The target is a DUF6318 family protein from Micrococcaceae.

Target sequence: MAAETPTATGTPPPTPTPSAVYKPADATGPAQNVPVPVLPEVAKTETKEGAEAFAKYWFQLLSYGYETGDTKPLSAVTGPDCTMCERAKQVQEGWHQDGRWLAGGKVTTPAVNTTFAVAADGNYQVAVQVSQEALSYYNPDKSLDSTEPKPADSGNLMLVVFRDGAWYVQTIEPIVG

Starting minibinder: MKKIDKEEFLAFLKRLYKRLRKHGFSEEDAFEVLKDIMETFFPGNEDAEEYFEEFVKEVKKER

All complexes described here are models, and every binding outcome is a prediction drawn from them, not a measurement.

## Variant 1: H23N

H23N ranks worse than the starting design, the first incumbent. In the binder's first helix, H23 lies against target L159 and D121 and hydrogen-bonds to A120 and D121. The smaller asparagine only grazes target A119 and A120, and binder G24 and D29 lose their contacts too. Asparagine probably offers too little surface to replace the ring.

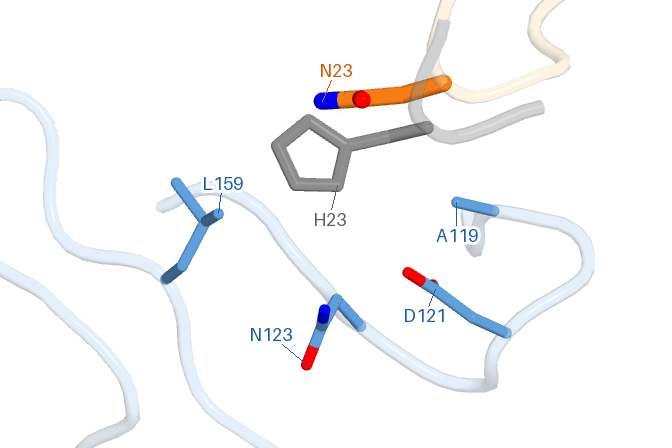
H23N beside target A119, D121, N123 and L159, with the old side chain gray, the new one orange and target residues blue. The close-ups each come from a single predicted structure, whose polar contacts are dashed; the text counts only contacts that most of the models share.

## Variant 2: F25M/F41L

Predicted affinity falls sharply with F25M/F41L. In the binder's loop, methionine at 25 trades target V118 for Q125. In the second helix, F41 spreads across target A127, V128, Q129, G155, N156, I175 and V176, whereas leucine reaches only Q129, G155 and I175. That shrunken footprint is a plausible cause, though the edits are not separated.

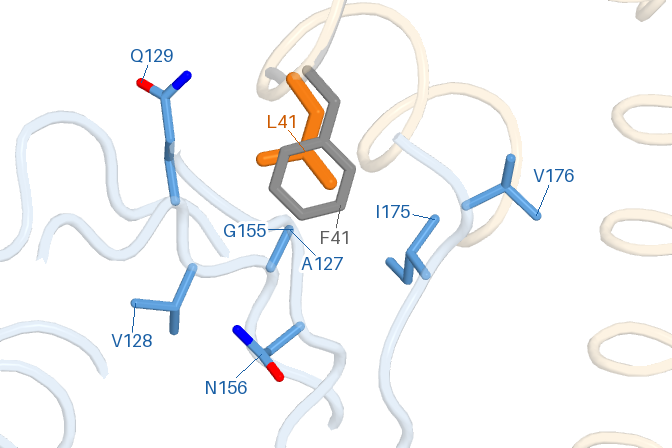
F41L with target A127, V128, Q129, G155, N156, I175 and V176.

## Variant 3: F12Y/F25Y/T40I

F12Y/F25Y/T40I ranks far worse. Both tyrosines gain hydrogen bonds to the target backbone, Y12 at V176 and Y25 at A117 and N123, and I40 adds contact with target N113. However, binder positions 12, 41 and 42 all stop packing against target V176. The new polar contacts may not repay that lost hydrophobic cover.

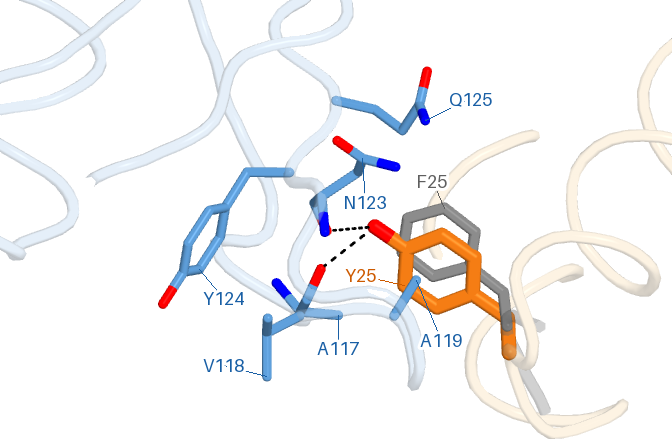
F25Y with target A117, V118, A119, N123, Y124 and Q125.

## Variant 4: R19K/D29T/D36E

R19K/D29T/D36E is predicted to weaken binding greatly. Lysine preserves the salt bridge to target E173, but T29 only brushes target A117, and E36 drops the hydrogen bond to target N113, which binder T40 now makes. Binder F41 and F42 again leave target V176. Even modest chemical changes can shift contacts elsewhere.

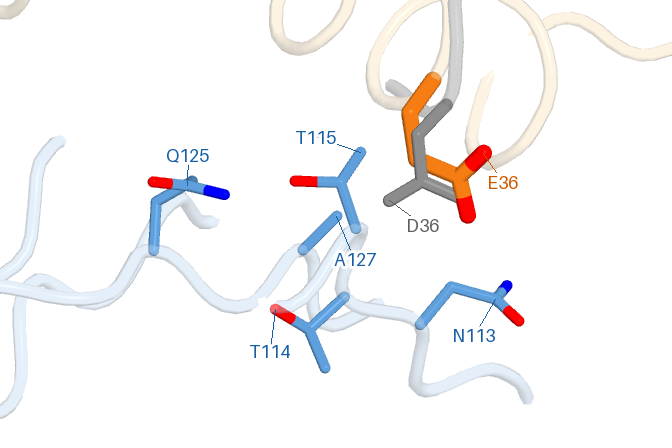
D36E with target N113, T114, T115, Q125 and A127.

## Variant 5: L20V/D29N

L20V/D29N is computed to be unfavorable. Binder position 20, in the first helix, has no persistent target contact before or after, and N29 rests on target A117 as aspartate did. The visible loss is indirect: binder H23 lets go of target D121. The edited residues' own contacts do not explain the result.

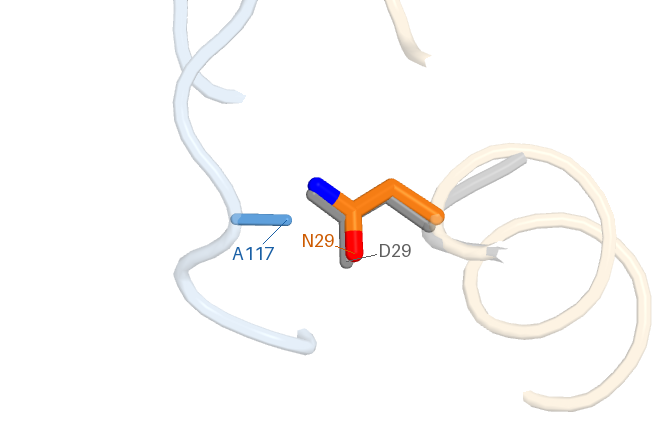
D29N next to target A117.

## Variant 6: R19L/H23Y

With R19L/H23Y, predicted affinity falls. L19 gives up the salt bridge but touches target L159 and E173, while binder R15 takes over the charge pairing. Y23 leaves target A120 and D121 for N123, Q170 and T171, keeping L159. Farther away, binder T40 loses target A127 and F41 loses N156. Either edit could be responsible.

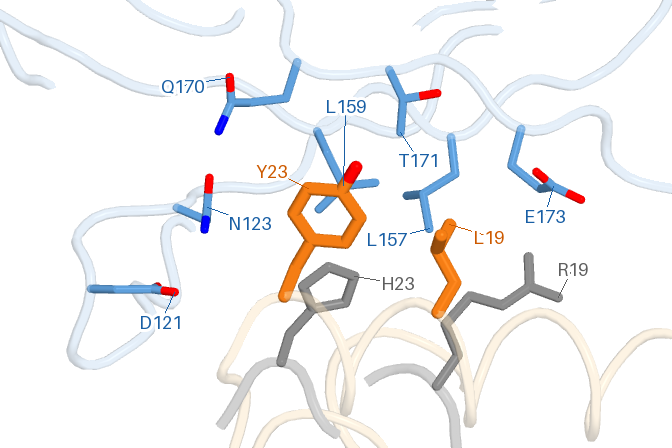
H23Y and R19L with target D121, N123, L157, L159, Q170, T171 and E173.

## Variant 7: F12W/H23Y/F25Y

F12W/H23Y/F25Y ranks about level with the incumbent, which stays. W12 keeps target I175 and V176 and hydrogen-bonds to the I175 backbone, while Y25 bonds to the backbone of target A117. Y23 lies against target Q125 and L159 without histidine's hydrogen bonds, and binder I37 loses target I175. Gains and losses may cancel.

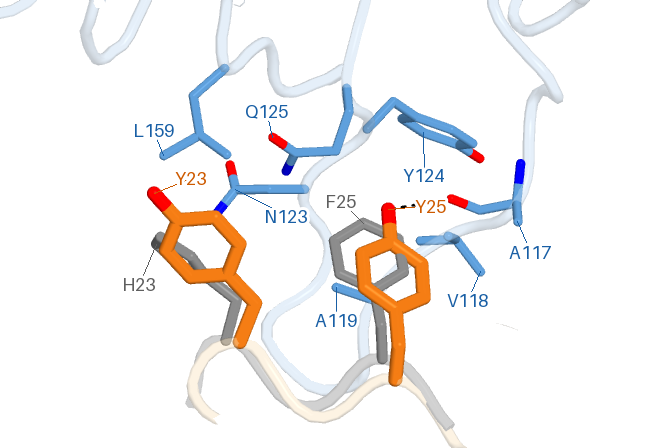
F25Y and H23Y with target A117, V118, A119, N123, Y124, Q125 and L159.

## Variant 8: D29W

D29W ranks much worse. D29 sits in the binder's second helix against target A117, and with tryptophan there the binder has no reliable modeled placement. The indole may be too bulky for this spot, but there are no trustworthy contacts to check.

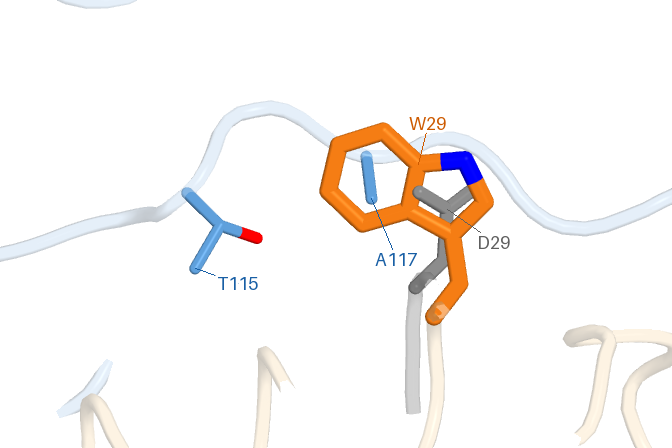
D29W near target T115 and A117.

## Variant 9: G24A/D36L

The pair G24A/D36L is predicted to weaken binding. A24 touches target A120 but lacks glycine's backbone hydrogen bond to it, and binder H23 loses its backbone bond to target D121. L36 adds target T114 while ceding the N113 hydrogen bond to binder T40. Glycine allows backbone angles that alanine resists, so loop strain is one possible cause.

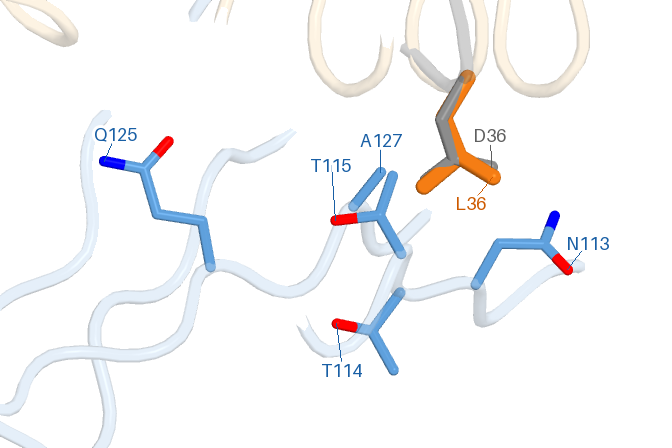
D36L with target N113, T114, T115, Q125 and A127.

## Variant 10: L16V/V33I

Predicted affinity rises with L16V/V33I, which becomes the incumbent. Where L16 only skimmed target L157 and I175, valine settles against I175. The longer I33 keeps target Q125 and reaches T115, and binder F25 gains target Y124, although H23 loosens its hold on target D121. A closer nonpolar fit along both helices likely helps, with neither edit tested alone.

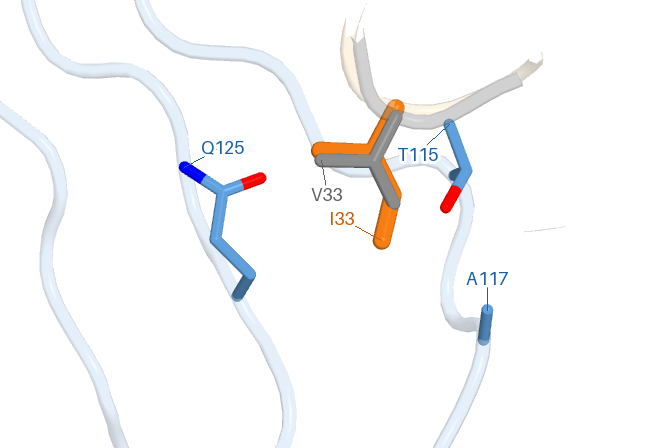
V33I with target T115, A117 and Q125.

## Variant 11: F41Y

F41Y is computed to be strongly unfavorable. Tyrosine hydrogen-bonds to the backbone of target N156 but loses A127 and V128, and binder F12 comes off target V176. Since only a hydroxyl is added, the site appears to have little room for a polar tip on this ring.

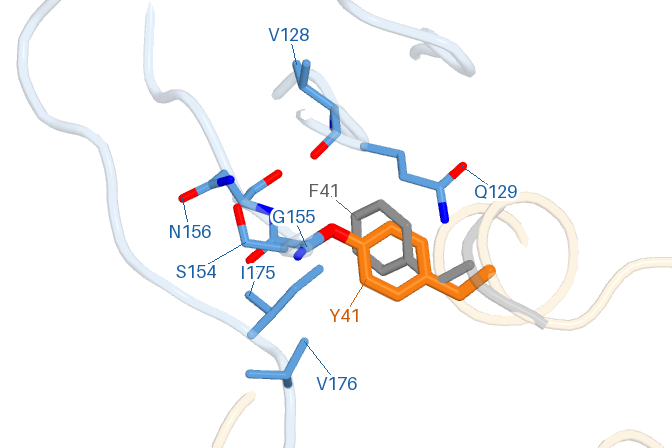
F41Y with target V128, Q129, S154, G155, N156, I175 and V176.

## Variant 12: V16F/D36P

V16F/D36P ranks far below the incumbent. V16 had met target I175, and D36 target N113 and T115; now the complex cannot be modeled with confidence. Phenylalanine could crowd position 16, and proline, lacking a backbone NH, could disrupt the second helix. Both remain conjecture.

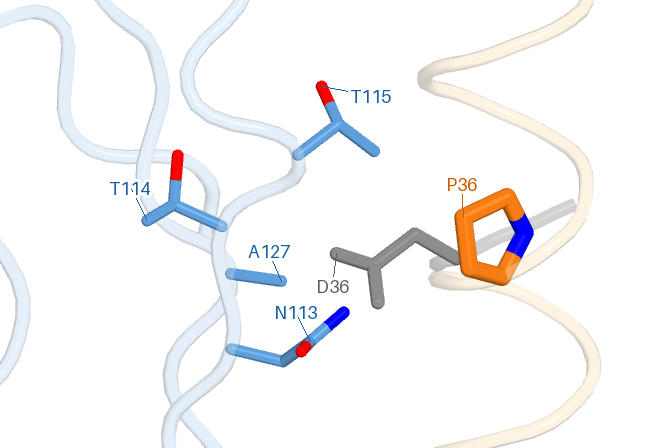
D36P near target N113, T114, T115 and A127.

## Variant 13: R19L

R19L alone is predicted to strengthen binding and is carried forward. Leucine still lies against target E173 without the salt bridge, and binder F25 loses target Y124, so the contacts do not explain the gain. Exposed salt bridges often contribute little, and leucine suits a helix. The setback in variant 6 may therefore reflect H23Y or the earlier background.

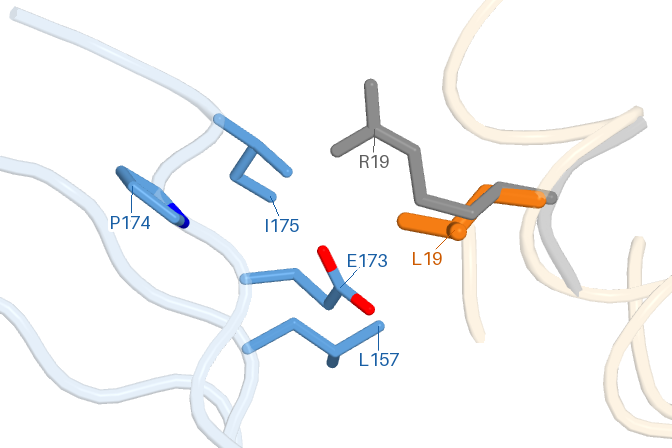
R19L with target L157, E173, P174 and I175.

## Variant 14: F41Y

On the updated incumbent, F41Y makes predicted affinity fall steeply. The broad contact of phenylalanine shrinks to target S154 and G155, and binder V16 loses target I175. This agrees with variant 11 and suggests that the hydroxyl displaces the ring from its hydrophobic seat.

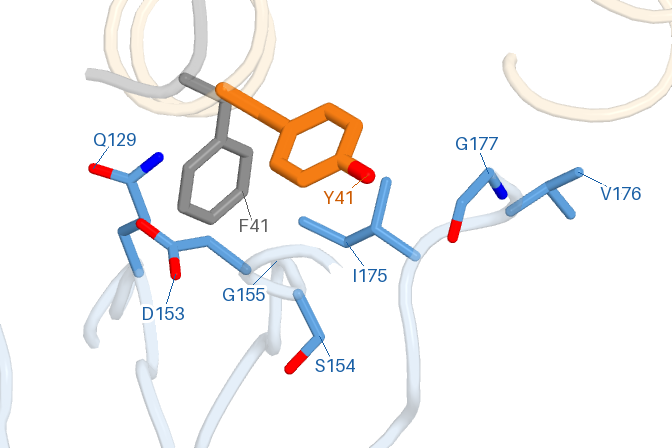
F41Y with target Q129, D153, S154, G155, I175, V176 and G177.

## Variant 15: L20V/D36M/F42Y

L20V/D36M/F42Y ranks better and becomes the incumbent. M36 stretches across target N113, T114, T115 and A127, while binder T40 takes over the N113 hydrogen bond and leaves target A111. Binder F25 regains target Y124. V20, like leucine, only grazes target L157, and Y42 draws back from target V176. Methionine's flexible, nonpolar reach is a plausible contributor, but it is not isolated, and leucine at 36 was part of a variant that ranked worse.

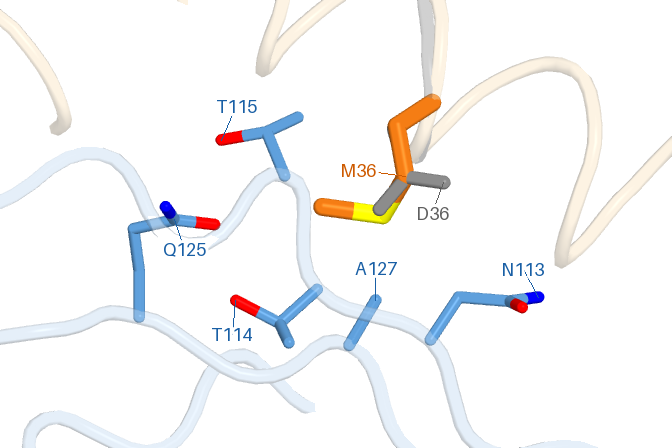
D36M with target N113, T114, T115, Q125 and A127.

## Variant 16: K6R/K22R/E53K

K6R/K22R/E53K leaves predicted affinity essentially unchanged, and the edits are not kept. These positions in the binder's first and third helices make no lasting target contact with either side chain, which probably explains their indifference. Binder T40 recovers target A111 without evident benefit.

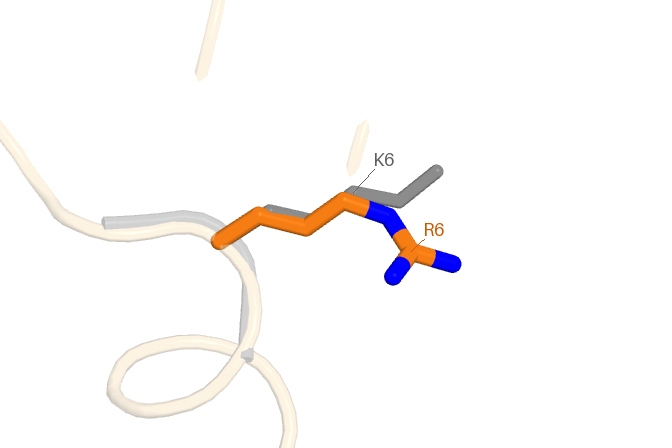
K6R, with no target residue close enough to draw.

## Variant 17: F41N

F41N is predicted to weaken binding severely. Asparagine retains only a glancing contact with target Q129, and binder M36 and T40 both lose target A127. A small polar side chain apparently can neither cover the patch nor keep its helix seated.

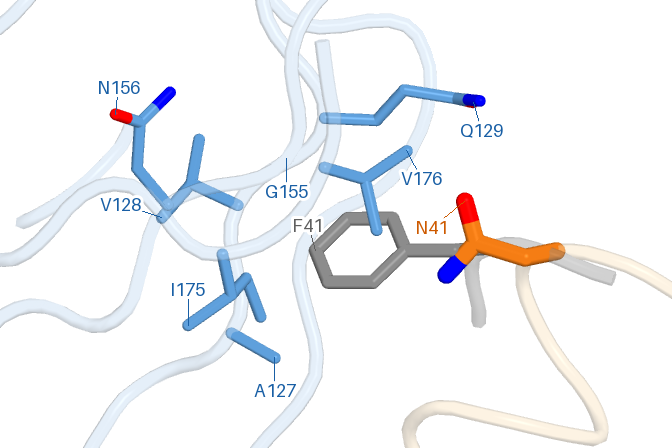
F41N with target A127, V128, Q129, G155, N156, I175 and V176.

## The final design

The best design is variant 15, carrying L16V/R19L/L20V/V33I/D36M/F42Y. It ranks far better than the start, and its interface is predicted with confidence.

Final sequence: MKKIDKEEFLAFLKRVYKLVRKHGFSEEDAFEILKMIMETFYPGNEDAEEYFEEFVKEVKKER

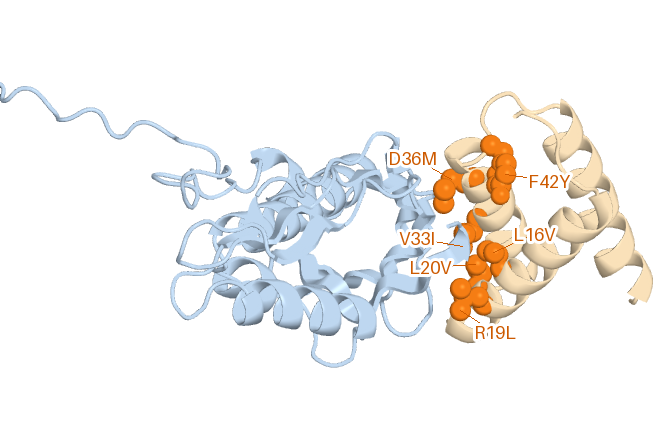
The whole final complex, with the target pale blue, the binder pale orange and side chains that differ from the start as orange spheres.

## What the target wants

The predictions favor a largely nonpolar face laid across the target's strands. The clearest requirement is phenylalanine at binder position 41, covering target A127 to Q129, G155, N156, I175 and V176. Tyrosine and asparagine there each rank far worse, as does the variant containing leucine. Binder F12, V16 and I37 extend the cover over target V176, I175 and L157, and R15 hydrogen-bonds to the I175 backbone.

Along the second helix, the favored design has I33 against target T115 and Q125, M36 across N113 to T115 and A127, and T40 hydrogen-bonding to N113, though I33 and M36 each arrived with other edits. In the first helix, leucine is preferred to arginine at 19, beside target E173. H23 finishes against target L159 with a hydrogen bond to E173, and no variant replacing it ranks better. In the binder's loop, F25 spans target A117 to A119, Y124, Q125 and L159, and G24 is safest left alone.

The predictions argue against a polar group at binder position 41, asparagine at 23, tryptophan at 29, and phenylalanine at 16 combined with proline at 36. They show no benefit from the charged swaps tried away from the interface, and new hydrogen bonds do not rescue variants that give up hydrophobic contact around target I175 and V176.